Q: What is the target, and where does the binder sit?

A: It is an OmpH family outer membrane protein from Cellvibrionales. The site runs along its helices, where a 71-residue minibinder lays two helices of its own.

Q: Here is the target sequence: MQKFKALIIVIMAAKSFPLWADQKIAVININAALVGSSLAQSEITALQESAEFVGLRAKLESAASDFQTLGKELEEKRLTWSSEQVAEHQKKMAYLQEDAQSAQKKLETENKLLQQRIQQKVNPAFQTALIELIDEEGITLLLDAKAVLHASPEANITAKVVDRINKGTSLADPLPPQE

And here is the starting binder: DELREEIEDQERALAEFKRRLRAMERAARRRDDDDDDDDVLDFFGGISGDTRLLIKFMQAYLRRLRRLEDR

This is the structural model for those sequences.
């Protein structure tokens, strides 16, 4: 018989139980809160309008479209072509696939770098906004909306967090012209 | 026939990619009170998924074509 072990278990169990306080559960989509901020939207617009991103997109679209055009031509005419003509089309299609893949990889890299910039620029205001909303609304449990099968709109604080982020980083409205 | 079906799959994937790009461009430029946050949220996931699928279809086409030429 080990009385100390039984006593320790009871004490630990008593400390583990929460008080009879009210519980308030909320959900948040963290990526939506970060990306929805005015600062993040400015960064996204800048990337989408950049010469590099526009060029990579155009390269991917053109290479894929040309690949499909050559593939359709091959399907329609290969039985009337020489082996050399078929081989030449295959070679062109292989080059187009390589071009498309290169552009796709670079687009993924640009997206990743953009995500990192958004997190770096927005994350301080996001953390502050989240802490303030949790305290003000008495939230006792906050869940990632992506991990939850269902939550009512009233439990979702994403929009409130975005509004607070925008106050913490800049004016809530689009930026005016210069001073 | 198999090659034709793969070209049709590529066409659908390319069309979805183009449609998604246009939707994201419209959402990124709008300053109305519309639901532009939803379209922006899909930017990273949708682009990567659509473009990976497009590349996979192109590679599958080339693999099938090589098998037919080896016969």
């Amino acid at each position: 018989m080990q009385k100390f072990k039984a006593l320790i278990i009871v004490i630990m169990a008593a400390k583990s139980f929460p008080l009879w306080a009210d519980q308030k559960i909320a959900v948040i989509n963290i990526n939506a809160a970060l990306v929805g901020s005015s600062l993040a939207q400015s960064e996204i617009t800048a990337l989408q309008e950049s010469a590099e991103f526009v060029g990579l997109r155009a390269k991917l679209e053109s290479a894929a479209s040309d690949f499909q055009t050559l593939g359709k031509e091959l399907e329609e005419k290969r039985l009337t072509w020489s082996s050399e003509q078929v081989a030449e089309h295959q070679k062109k299609m292989a080059y187009l696939q390589e071009d498309a893949q290169s552009a796709q990889k670079k687009l993924e890299t640009e997206n990743k770098l953009l995500q990192q910039r958004i997190q770096q620029k927005v994350n301080p205001a996001f953390q502050t906004a989240l802490i303030e909303l949790i305290d003000e609304e008495g939230i006792t449990l906050l869940l990632d909306a992506k991990a939850v099968l269902h939550a009512s709109p009233e439990a979702n604080i994403t929009a409130k967090v975005v509004d607070r982020i925008n106050k913490g980083t800049s004016l809530a409205d689009p930026l005016p012209p210069q001073e | 026939d198999e090659l034709r079906e793969e070209i049709e799959d590529q066409e659908r994937a390319l069309a979805e990619f183009k449609r998604r790009l246009r939707a994201m461009e419209r959402a990124a430029r709008r300053r109305d009170d519309d639901d532009d946050d939803d379209d922006v949220l899909d930017f990273f996931g949708g682009i990567s998924g659509d473009t990976r699928l497009l590349i996979k279809f192109m590679q599958a086409y080339l693999r099938r074509l090589r098998r037919l030429e080896d016969r």

How are its mutants judged?

A: Each is compared with the parent sequence, the best binder up to that point. All structures and outcomes here are computed rather than measured.

Q: In the first helix, binder F17 rests against target L60 and E61. Is binding better after F17→Y, or not?

A: Not. It's predicted to be far worse. No reliable complex emerges, so no contacts explain it, though the added hydroxyl may be costly to bury.

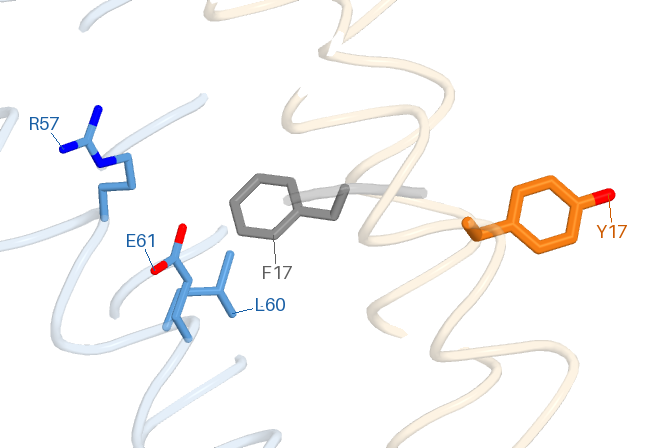
F17→Y overlaid on the parent's pose near target R57, L60 and E61, with the old side chain gray, the new one orange and target residues blue. Throughout, dashed lines are the polar contacts of just the one model drawn; only those that persist from model to model count as bonds in the text.

Q: In the second helix, binder L65 lies against target L74 and Q90. What would you expect from L65→D?

A: Expect much weaker binding, with no dependable placement. A short, charged side chain probably suits the target's leucine poorly.

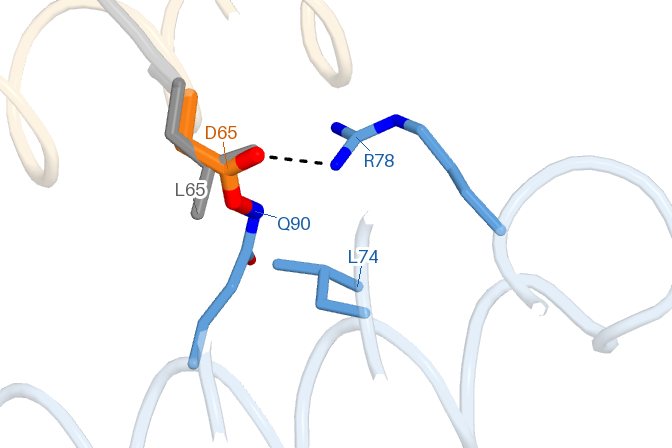
L65→D beside target L74, R78 and Q90.

Q: Would L65→H, at that same contact, make the binder better?

A: Probably not; it looks far worse, and its position is again uncertain. Histidine is larger than aspartate but still polar, which suggests this spot needs hydrophobic packing.

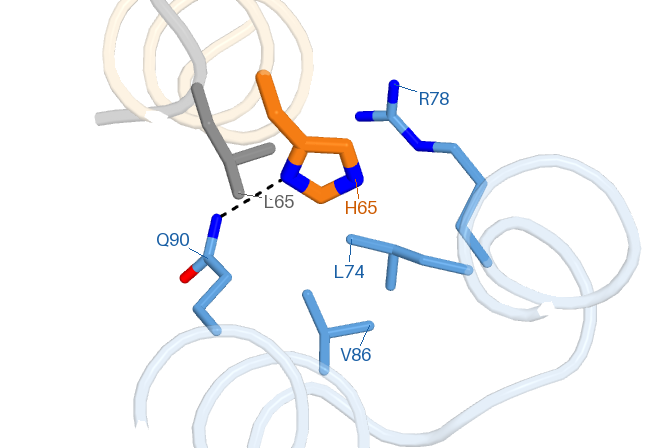
L65→H beside target L74, R78, V86 and Q90.

Q: Binder D1 has no stable partner, and binder L41 touches target N31. What is the expected affinity change for D1→S/L41→G?

A: A predicted increase, so this becomes the parent sequence. S1 grazes target E75, G41 makes a backbone hydrogen bond with target N31, and binder R29 gains a salt bridge to target E49. Removing an acid near E75 may help, but neither substitution is isolated.

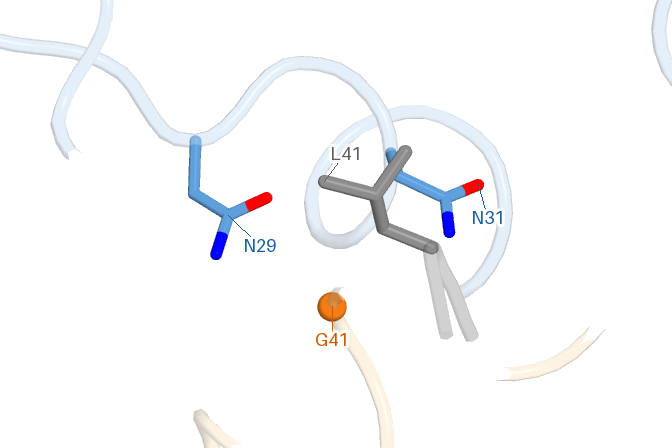
L41→G near target N29 and N31, with the old binder overlaid on the new pose.

Q: Binder F17 now meets target R57 and L60, binder M24 meets target I44 and Q48, and binder S48 touches target E108 and hydrogen-bonds to N111. Characterise the binding outcome of F17→Y/M24→A/S48→I.

A: Severely impaired binding is predicted, with no trustworthy arrangement. F17→Y is damaging alone and may be enough here, so the other two cannot be judged.

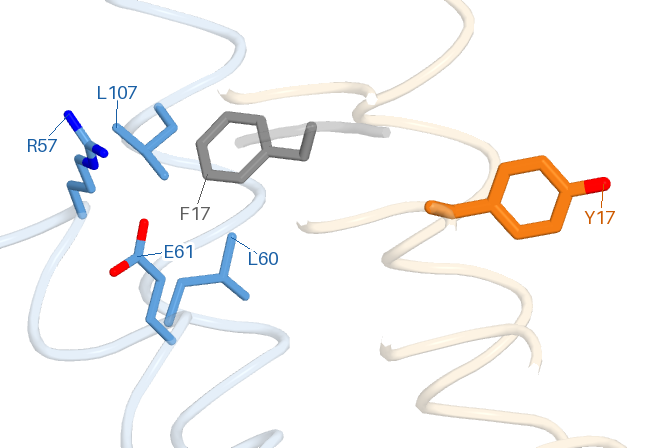
F17→Y overlaid on the parent's pose near target R57, L60, E61 and L107.

Q: Binder L3 brushes target E75, binder E25 pairs with target R57, and binder L62 nestles among target F67, M93, A94 and Q97. Any binding benefit from L3→P/E25→Y/L62→A?

A: None. It's a large predicted liability. P3 and Y25 hold no lasting contact, A62 only skims target F67 and Q97, and the binder shifts. Losing leucine's bulk is one plausible cause.

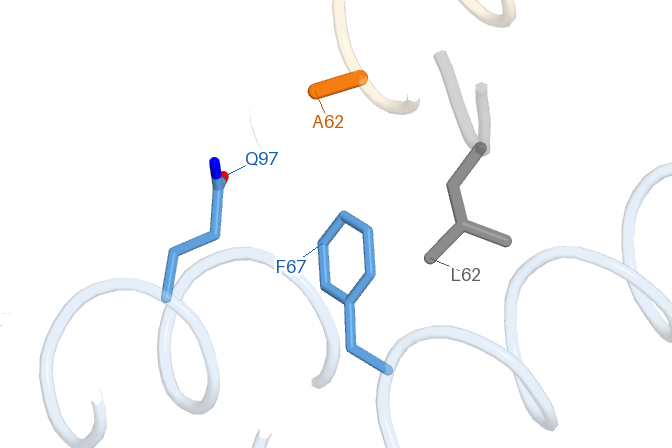
L62→A near target F67 and Q97, with the old binder overlaid on the new pose.

Q: Binder Q10 touches target F67 and Q68, while binder E11 touches Q68 and forms a salt bridge with target K72. Is binding better after Q10→R/E11→Y, or not?

A: Not. It's modelled as much worse, with no clear docking. Removing an acid and adding a base near target K72 may turn attraction into repulsion.

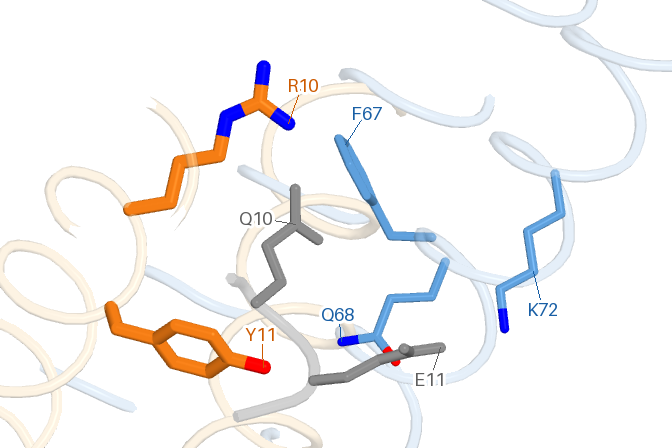
Q10→R/E11→Y overlaid on the parent's pose near target F67, Q68 and K72.

Q: Binder R52 pairs with target E108, and binder M24 and L62 sit as before. What would you expect from M24→I/R52→N/L62→V?

A: Expect far weaker binding; the complex is unresolved. Asparagine cannot keep the salt bridge, and the two beta-branched replacements suit helices less well, so any of the three could contribute.

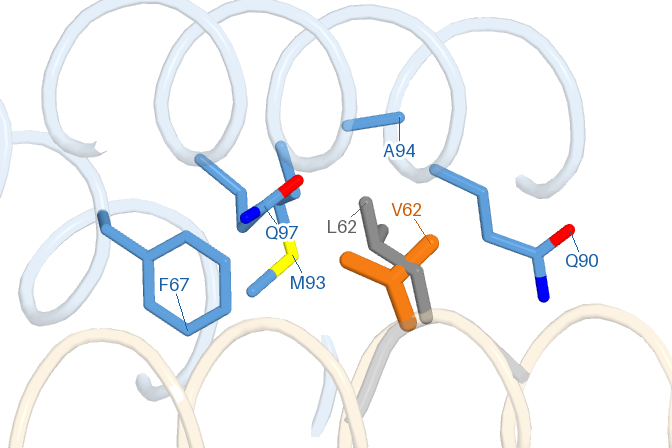
L62→V among target F67, Q90, M93, A94 and Q97.

Q: Binder L3 brushes target E75. Binder L21 meets target F53 and R57, with a backbone hydrogen bond to Q48, and binder I55 covers target A100, Q101 and Q104. Would L3→R/L21→Q/I55→S make the binder better?

A: Probably not; it looks much worse and finds no convincing position. Making a hydrophobic contact polar on each helix likely undermines the packing.

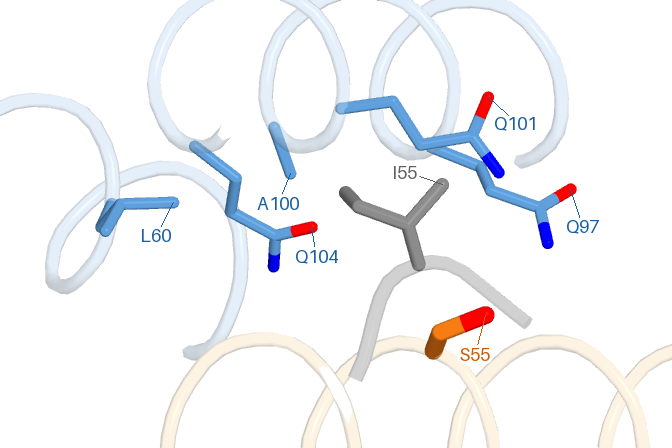
I55→S near target L60, Q97, A100, Q101 and Q104.

Q: Binder K18 leans on target E61. What is the expected affinity change for K18→R?

A: A computed increase, and the parent sequence takes it on. R18 forms a salt bridge with target E61, perhaps because arginine's broad charged end reaches the acid more readily. The gain comes although binder E25 and R29 lose their salt bridges and binder F17 leaves target L60.

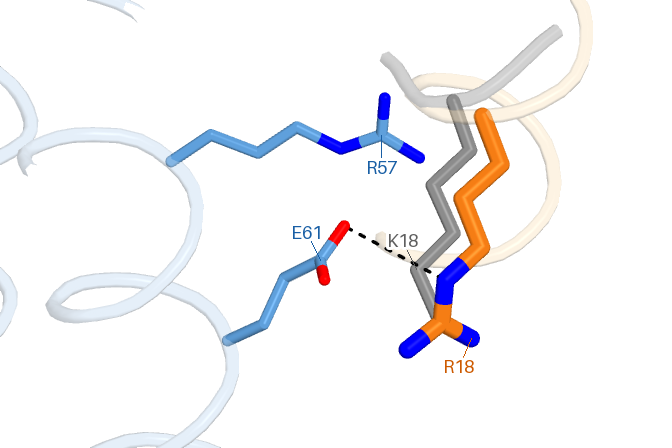
K18→R beside target R57 and E61.

Q: Binder S1 now hydrogen-bonds to target E75, binder L65 meets target L74 and Q90, and binder R66 grazes Q90. Characterise the binding outcome of S1→A/L65→V/R66→M.

A: Greatly impaired binding, in the prediction. A1 loses the hydrogen bond. V65 keeps both neighbours and adds a backbone hydrogen bond to target Q90, which M66 also touches. However, the binder shifts and its first helix loses contacts with target Q68 and R57, which may outweigh those additions.

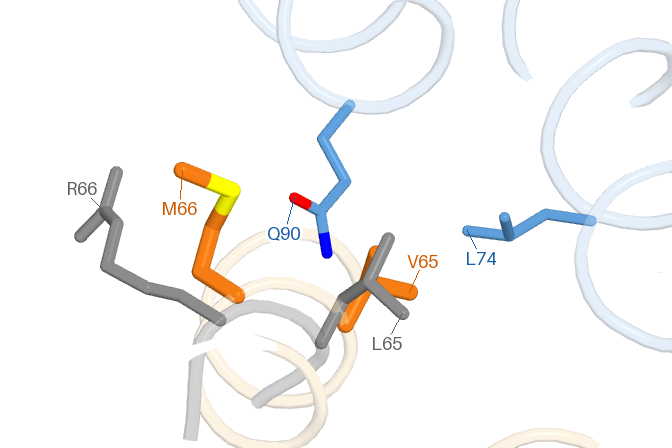
L65→V/R66→M beside target L74 and Q90.

Q: Binder L14 lightly contacts target E61, A64 and Q68, and binder L54 sits against target L60 and A64. Any binding benefit from L14→Y/L54→W?

A: None. It's a major predicted liability, with no settled binding mode. Two large rings may crowd the space around target A64.

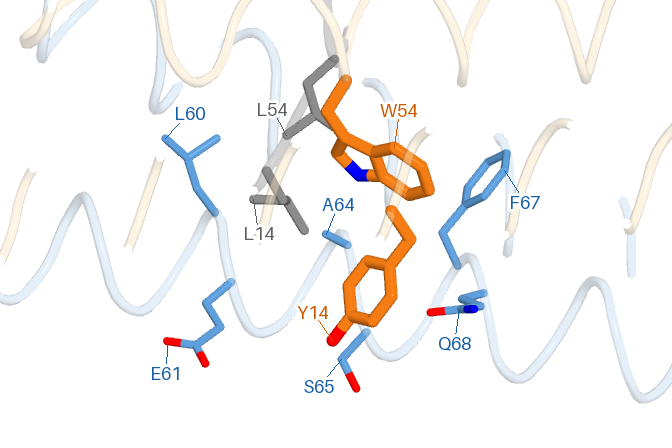
L14→Y/L54→W near target L60, E61, A64, S65, F67 and Q68.

Q: Binder L54 sits as before, and binder Y61 touches target F67, G71 and M93, hydrogen-bonding to the G71 backbone. Is binding better after L54→W/Y61→N, or not?

A: Not. It's predicted to be far worse. W54 hydrogen-bonds to the backbone of target L60 and spreads over A63, A64, F67, L96, Q97 and A100, while N61 keeps only target F67. The binder docks differently, so tryptophan's contacts may come at the expense of the original fit.

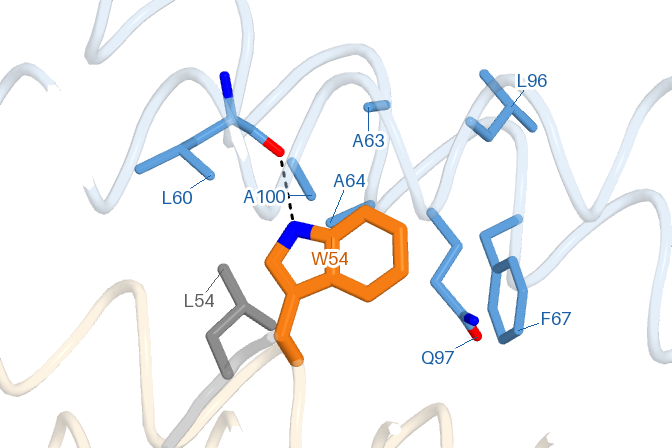
L54→W among target L60, A63, A64, F67, L96, Q97 and A100.

Q: Binder A28 touches target Q41 and makes a backbone hydrogen bond with it. What would you expect from A28→Q?

A: Expect weaker binding, likely. Q28 meets target T45 instead, and binder S1 loses its hydrogen bond to target E75. The longer, polar side chain may nudge the first helix out of place.

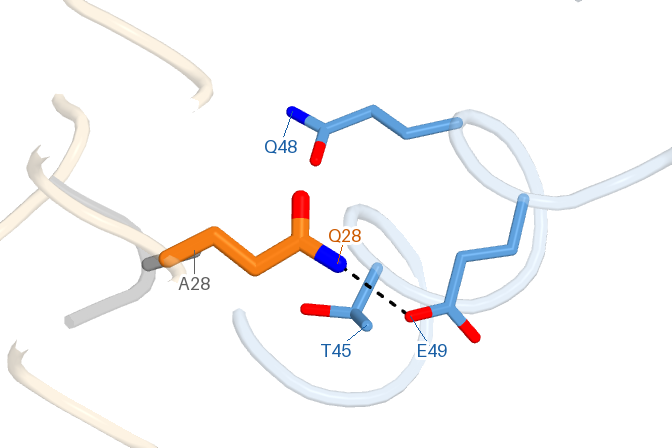
A28→Q near target T45, Q48 and E49, with the old binder overlaid on the new pose.

Q: Binder A28 and Y61 have the contacts just described, and binder I47 only just reaches target N111. Would A28→V/I47→F/Y61→F make the binder better?

A: Probably, yes, and all three enter the parent sequence. V28 meets target Q48 and E49, F47 settles against target F53, R57 and L107, and F61 keeps tyrosine's packing without the hydrogen bond. Binder E2 also gains a salt bridge to target R78. The new aromatic packing at F47 is an appealing explanation, but no mutant separates the three.

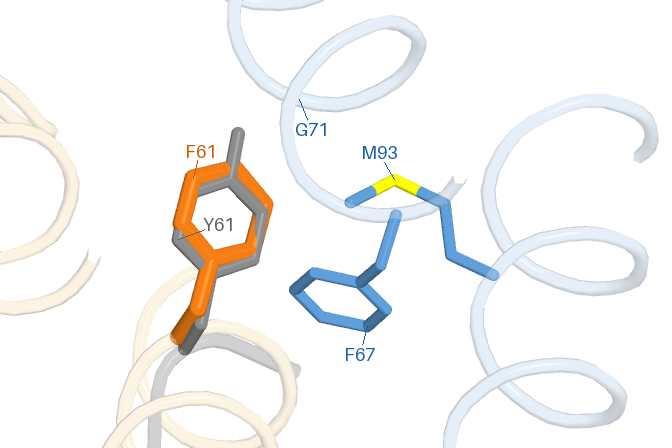
Y61→F beside target F67, G71 and M93.

Q: Binder D37 has no persistent contact with the target. What is the expected affinity change for D37→A?

A: None to speak of in the prediction, and the parent sequence stays. A37 finds no partner either, presumably because it lies outside the interface.

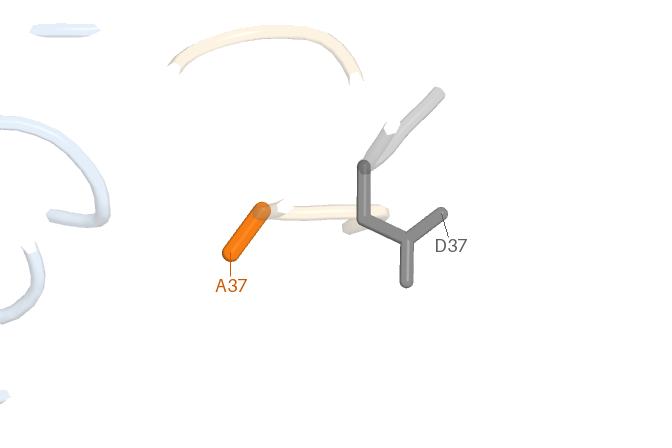
D37→A, with no target residue near enough to draw.

Q: Binder I55 still covers target A100, Q101 and Q104. Characterise the binding outcome of I55→Q.

A: Sharply impaired binding is predicted, with no credible placement. As a lone substitution, it suggests that this patch needs a compact hydrophobic partner despite the target's glutamines.

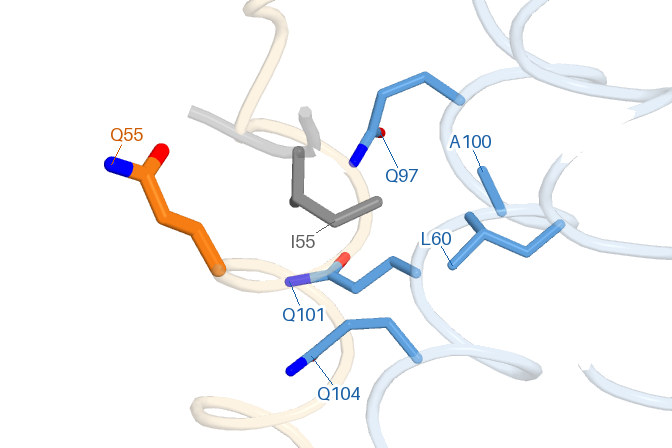
I55→Q overlaid on the parent's pose near target L60, Q97, A100, Q101 and Q104.

Q: Which design is best overall?

A: The one carrying D1→S/K18→R/A28→V/L41→G/I47→F/Y61→F. It is predicted to bind far better than the start, with a confidently modelled interface. Its sequence is: SELREEIEDQERALAEFRRRLRAMERAVRRRDDDDDDDDVGDFFGGFSGDTRLLIKFMQAFLRRLRRLEDR

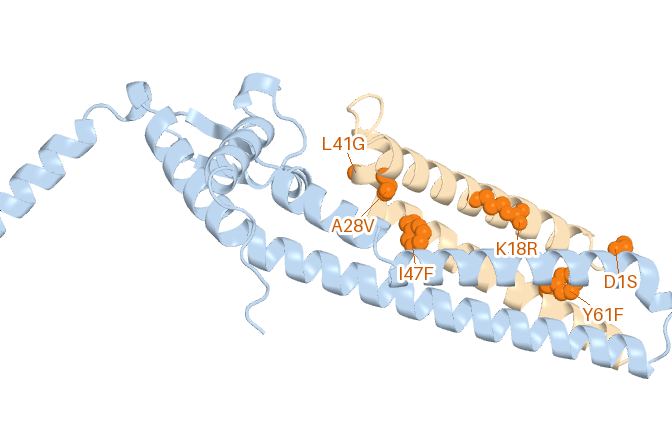
The whole final complex, with the target pale blue, the binder pale orange and side chains that differ from the start as orange spheres.

Q: What does this target want from a binder?

A: The predictions favor a hydrophobic face along the binder's second helix: I55 against target A100, F61 and L62 against target F67 and M93, and L65 against target L74. On the first helix, they favor phenylalanine over tyrosine at position 17. Single substitutions support binder F17, I55 and L65, whereas the evidence for F47, L54, F61 and L62 comes from combined changes.

Around that core they favor complementary charges, most clearly binder R18 with target E61. The best design also pairs binder E11 with target K72 and binder R52 with target E108.

They disfavor polar residues at binder positions 55 and 65, and glutamine at 28. Less certainly, they argue against shrinking binder L62 or putting bulky rings at positions 14 and 54, where added contacts need not mean a better fit.